Tuning a nanobody against a Leptospira DUF4124 protein

The target was the DUF4124 domain-containing protein from Leptospira, possibly just one domain of it: MHLTRGIFLFFLGFAATTYLSAEPTTYQYLDGNGNRFLVSGDSKKTIQYIPITAEQSSSGTYSGGDPVTKIINEKEYSVLADYFNKALDQKKIRIQNRVKGSGFVSVQGKKKQGYILDGSSVEKKELESYLFFLIGRIQ

The starting binder was a nanobody, numbered here sequentially rather than by an antibody scheme: QVQLQESGGGLVQAGGSLRLSCAASGNSYSRYLMGWYRQAPGKEREFVAAIDGLGSTNYADSVKGRFTISRDNAKNTVYLQMNSLKPEDTAVYYCASLLRDYWGQGTQVTVSS

Co-folded model of the target and the binder:
Amino acid sequence: MHLTRGIFLFFLGFAATTYLSAEPTTYQYLDGNGNRFLVSGDSKKTIQYIPITAEQSSSGTYSGGDPVTKIINEKEYSVLADYFNKALDQKKIRIQNRVKGSGFVSVQGKKKQGYILDGSSVEKKELESYLFFLIGRIQ
Amino acid sequence: QVQLQESGGGLVQAGGSLRLSCAASGNSYSRYLMGWYRQAPGKEREFVAAIDGLGSTNYADSVKGRFTISRDNAKNTVYLQMNSLKPEDTAVYYCASLLRDYWGQGTQVTVSS
Repeated sequence: MHLTRGIFLFFLGFAATTYLSAEPTTYQYLDGNGNRFLVSGDSKKTIQYIPITAEQSSSGTYSGGDPVTKIINEKEYSVLADYFNKALDQKKIRIQNRVKGSGFVSVQGKKKQGYILDGSSVEKKELESYLFFLIGRIQ
Repeated sequence: QVQLQESGGGLVQAGGSLRLSCAASGNSYSRYLMGWYRQAPGKEREFVAAIDGLGSTNYADSVKGRFTISRDNAKNTVYLQMNSLKPEDTAVYYCASLLRDYWGQGTQVTVSS
């Protein structure tokens, strides 16, 4: 009786540790105008578009439009995560300073990374285009 | 590099239908997002419809409910089904990669009243 209870409790403790180890992944992208995207990998996959307002813009007149919050399906999230990770992993497109047309990409969760991306790079352009496509704001 | 070939344009009466095709050639696996744009004489090129590699779509407000974009990945072909056509739909229609690397030569659609 003691041996079976001891083994069971030990096994449950190990299994409980594996369930508590994961922090959900959150991706972020800022475009060159200051519009922000947040992509959550939580139980419901979401994309949030948080645009710059005219009051926040350097011109005083630019606005990124209205905010959007949208639930995306698992396949859309997987494709979007691949775009994010391609942009995060490409060292050749990283630049030191925010310049006109640049992007900022980051990830929070299992690891923390963030980079300023060259505005002409394919990886930045593909990520940005797909983000705007998903929120219905193709330009 | 990707090459895009449009077809299916023509003359049609108002209320009629046309189906445009865009055949893509080459290895374009990095180009999941495809779309249609149009340009009427003297006007700027405007967005019509887009489709991603998963079949999700987006439409300009002026064509929602009348136009349907679709794709056949086995044939590397994107389609635009245009129903309930109006004279204001008259334009040259372009297939494009939404990285805007290439815009085919276009196909004329003319809608007569």

Every structure and binding outcome below came from a computational prediction, and none was measured in an experiment.

The first variant carried L99H in the binder's CDR3 loop, and it ranked far better than the start. Leucine had rested against target V122, K125 and E126, whereas histidine leaned on K125 alone. Elsewhere, binder L33 gained contact with target Y130, and binder N58 and L98 both reached target I138. A polar side chain probably suited the charged K125 and E126 better than a purely hydrophobic one. This variant became the incumbent, the design to build on and compare against.

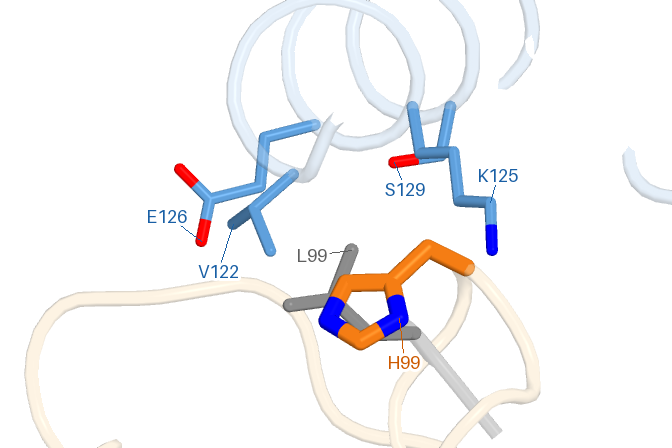
L99H beside target V122, K125, E126 and S129, with the old side chain in gray, the new one in orange and target residues in blue. Only one of the repeated predictions is pictured each time, with dashes for its possible hydrogen bonds; the description keeps to bonds found in a majority of the models.

Next door in CDR3 came R100I, and computed binding went down. Arginine had made a hydrogen bond to the backbone of target Q139, which isoleucine's side chain could not replace, and the new residue found no lasting partner. Binder L33, N58 and H99 also lost their respective contacts with target Y130, I138 and K125. The incumbent stayed.

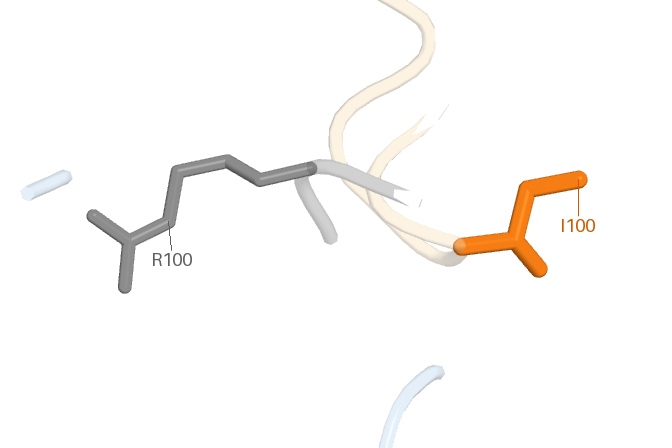
R100I, with the old binder superimposed on the new pose and no target residue near enough to draw.

Combining Y32F in CDR1, L54G in CDR2 and H99W in CDR3 had a strongly negative predicted effect. Phenylalanine lost the tyrosine's contact with target Y83. Leucine had covered target K75, E76 and V79, but glycine, lacking a side chain, only grazed K75. New hydrogen bonds did form, from binder W99 to target E126, binder S56 to target E76, and the binder's R31 backbone to target Y83. They apparently could not offset the lost packing, though no single substitution could be blamed.

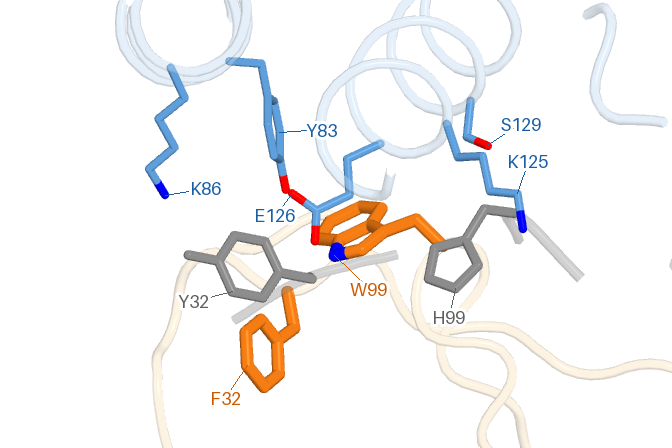
H99W and Y32F with target Y83, K86, K125, E126 and S129.

The variant with L33Y, I51D and N58S was far inferior by the score, and it could not be placed reliably on the target. In the incumbent, binder L33 lay against target S129, Y130 and F133, while binder I51 just brushed F133. Binder N58 hydrogen bonded to the backbone of target F133 and packed against that residue and I138. A bulky tyrosine, a new charge or a serine too short for that bond could each have disturbed this patch.

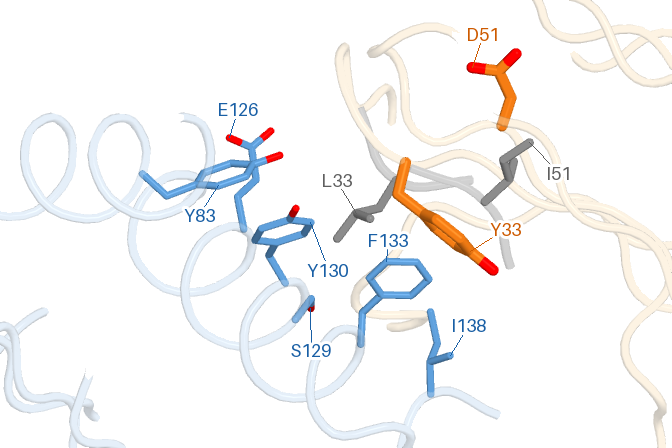
L33Y and I51D with target Y83, E126, S129, Y130, F133 and I138.

With Y32N, L54T and N58F, computed binding fell sharply. No trustworthy pose emerged, so only the old contacts offered clues. Smaller polar residues replaced the tyrosine against target Y83 and the leucine against target K75, E76 and V79. Phenylalanine, meanwhile, had no side-chain group that could reproduce asparagine's hydrogen bond to the target's F133 backbone.

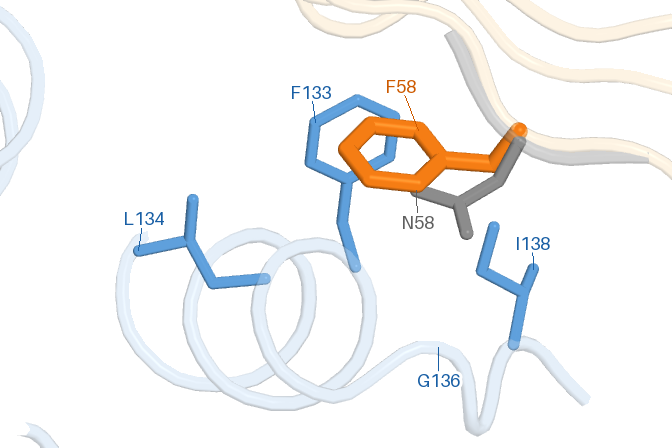
N58F near target F133, L134, G136 and I138, with the variant overlaid on the earlier design's pose.

R100L, tried alone, ranked worse than the incumbent. Like isoleucine, leucine gave up the hydrogen bond to the backbone of target Q139 and made no stable contact of its own, although a bond appeared between binder S56 and target E76. Taken together, the two results suggested that a hydrophobic side chain had little to offer at this position.

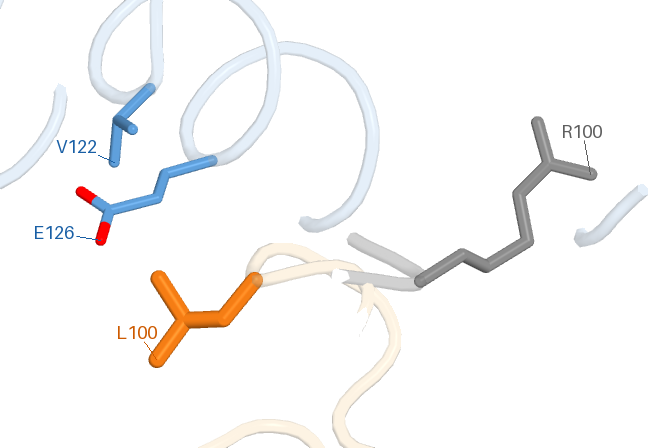
R100L with target V122 and E126, the old binder superimposed on the new pose.

Y32L, S56K and R100K were made together, and the predicted effect was positive. In CDR2, lysine kept serine's contact with target F133 and extended to L134, plausibly because its long carbon chain could lie along hydrophobic residues. Binder L32 left target Y83 and only skimmed E126, binder K100 hardly reached target Q139, and binder R31 now sat near the like charge of target K86. The extra packing was the most visible gain, but its contribution was not isolated. Since the Q139 hydrogen bond had gone here too, charge or polarity may have mattered more at binder position 100 than that bond did. All three substitutions joined L99H in the new incumbent.

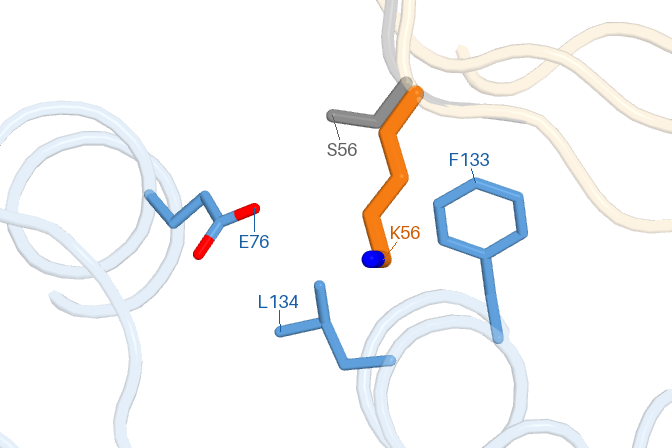
S56K with target E76, F133 and L134.

A variant bearing L32N, L54M and N58F ranked far below this incumbent and had no dependable pose. Binder L32 had had little contact to lose, whereas L54 had fitted against target K75, E76 and V79. Methionine preserved hydrophobic character there but changed the shape. N58F again removed the amide that bonded to the target's F133 backbone, making it a reasonable suspect, though an unproven one.

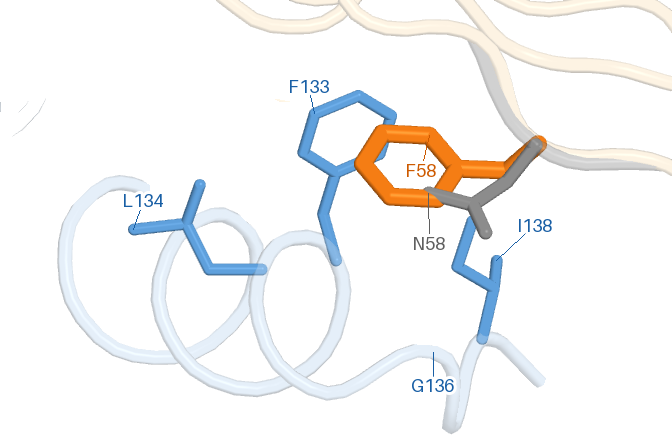
N58F beside target F133, L134, G136 and I138, with the variant placed on the earlier design's pose.

The combination of R31Y, I51F and D101W was expected to hurt a great deal, and its position on the target was left uncertain. It removed the charges behind two salt bridges, from binder R31 to target D82 and from binder D101 to target K125. It also enlarged binder residue 51, which had made only glancing contact with target F133. Either lost charge pairing or added aromatic bulk could have been responsible.

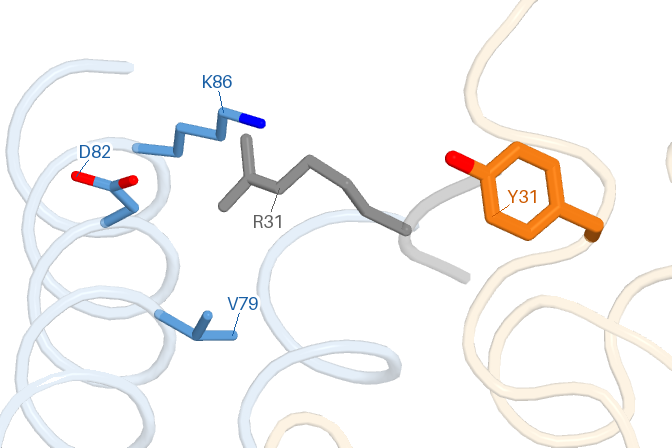
R31Y near target V79, D82 and K86, with the variant overlaid on the earlier design's pose.

L54E, K56Y and N58M, all in CDR2, sent computed binding steeply down and yielded no convincing complex. Glutamate put a negative charge where leucine had touched target V79, K75 and the similarly negative E76. Tyrosine replaced the flexible lysine along target F133 and L134, and methionine could not supply asparagine's hydrogen bond to the target backbone. The three effects could not be separated.

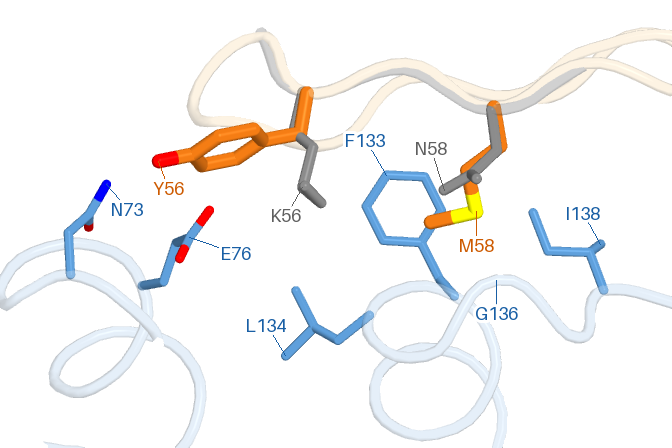
N58M and K56Y with target N73, E76, F133, L134, G136 and I138, the variant placed on the earlier design's pose.

The variant with R31Y, A50F and N58L was inferior by the score. Binder F50 reached target I138 as well as F133, which alanine had already touched. Binder L58 spread over target F133, G136, R137 and I138, but without asparagine's hydrogen bond. Binder Y31 traded the salt bridge with target D82 for a bond from its own backbone to target Y83. Elsewhere, binder L98 gained target S129 and F133, binder L33 lost S129, and binder K56 approached the like charge of target K70. Broader hydrophobic contact seemingly did not make up for the other changes.

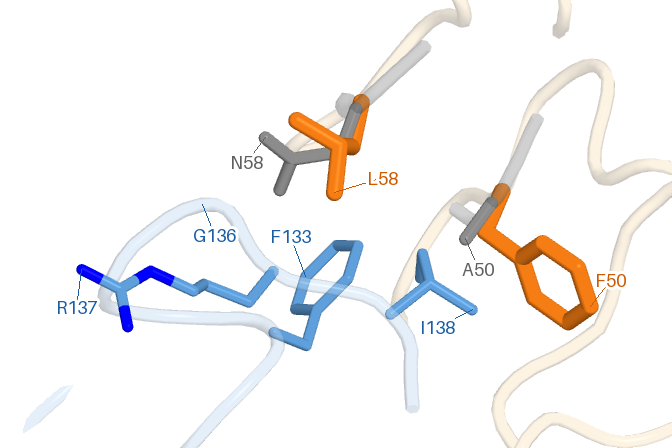
N58L and A50F with target F133, G136, R137 and I138.

The single CDR2 substitution D52F had a large negative predicted effect. Aspartate had hydrogen bonded to target Y130 while nestling against Y130 and F133, and with phenylalanine the binder had no reliable placement. An aromatic ring might look like a natural match for these aromatic neighbors, but it could not make that bond and may have been too large for the space.

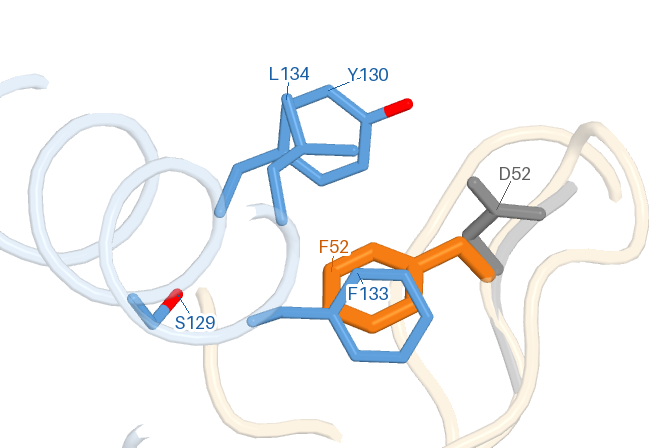
D52F near target S129, Y130, F133 and L134, with the variant overlaid on the earlier design's pose.

R31K in CDR1 left computed binding essentially unchanged. Arginine had paired with target D82 while sitting close to the positive K86, whereas lysine merely brushed target Y83. Perhaps the attraction and repulsion had roughly canceled, or perhaps this salt bridge had contributed little. The incumbent kept its arginine.

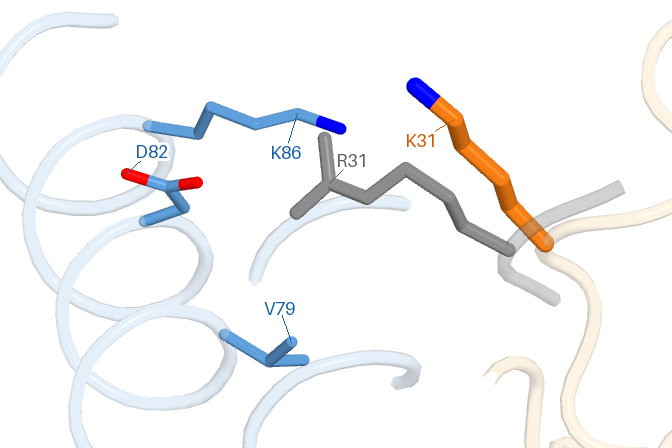
R31K with target V79, D82 and K86.

D52S ranked far worse, and no credible pose was found for it. Serine was small and polar, so crowding was an unlikely explanation this time. With both a larger and a smaller replacement faring badly, the likely requirement was aspartate's carboxylate, held at the proper distance to accept a hydrogen bond from target Y130.

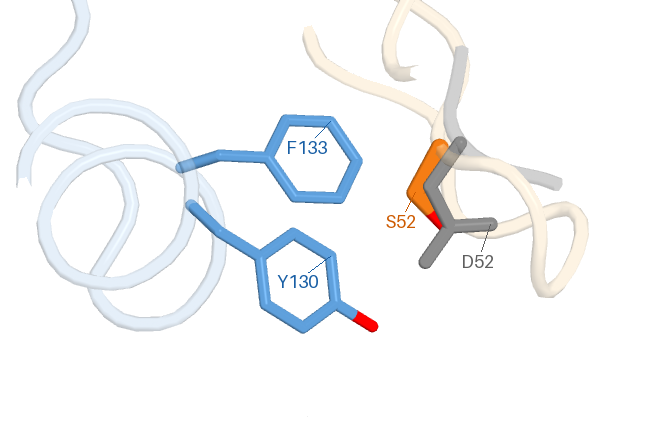
D52S beside target Y130 and F133, with the variant placed on the earlier design's pose.

In CDR3, D101P was expected to hurt badly. The salt bridge to target K125 disappeared, and proline made no persistent contact in its place. Binder R31 was no longer close to target K86, but any relief from that was not enough. The result pointed to an important charge pair, although proline's rigid backbone could also have reshaped the loop.

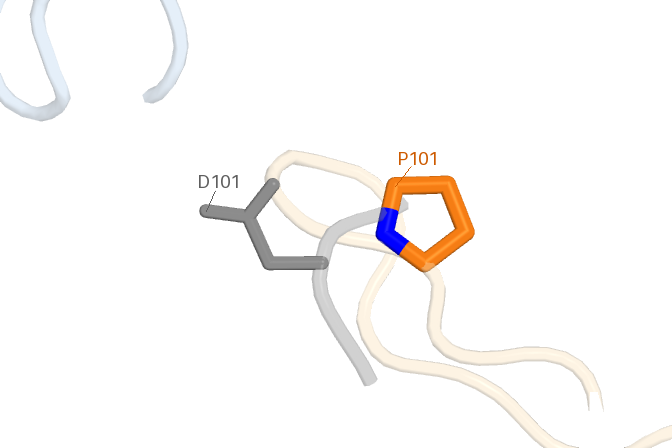
D101P, with the old binder superimposed on the new pose and no target residue near enough to draw.

H99N ranked about level with the incumbent and was not adopted. Histidine by this stage lay against both target K125 and E126, and asparagine did the same. This suggested that a modestly sized polar side chain was what suited the spot, with no special need for histidine's ring.

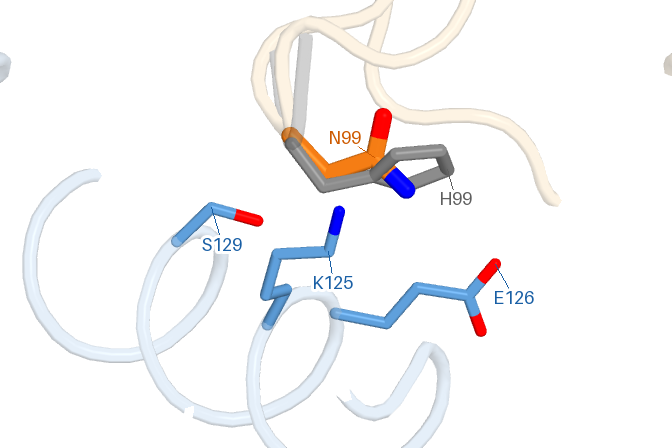
H99N with target K125, E126 and S129.

The best design overall carried Y32L, S56K, L99H and R100K. It ranked far better than the start, and its interface was predicted with confidence.

Its sequence was: QVQLQESGGGLVQAGGSLRLSCAASGNSYSRLLMGWYRQAPGKEREFVAAIDGLGKTNYADSVKGRFTISRDNAKNTVYLQMNSLKPEDTAVYYCASLHKDYWGQGTQVTVSS

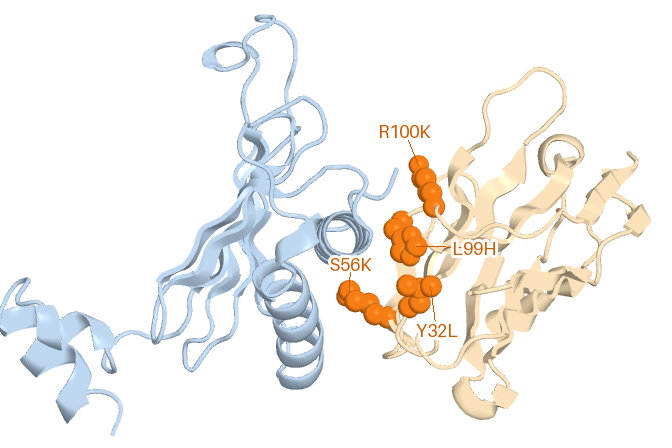
The whole final complex, with the target in pale blue, the binder in pale orange and side chains that differ from the start as orange spheres.

The predictions favored a binder that covered target Y130, F133, L134 and I138 with close packing and well-placed hydrogen bonds. Binder D52, bonded to target Y130, had the clearest support. Binder N58, bonded to the target's F133 backbone, also looked worth keeping, though it was only ever replaced alongside other residues. Binder L33, F47, A50, L98 and the long chain of K56 supplied the surrounding packing, while the binder's hydrophobic L54 rested on the target helix bearing K75, E76 and V79.

Near target K125 and E126, the predictions favored polar chemistry in the binder: histidine or asparagine at 99, and aspartate at 101 to pair with the lysine. Both incumbents also kept a positive residue at binder position 100, and position 31 accepted arginine or lysine. The binder choices to avoid were leucine at 99, aliphatic side chains at 100, and giving up D52 or D101. On the less direct evidence of combined substitutions, the predictions also argued against replacing L54 or exchanging N58's hydrogen bond for hydrophobic bulk.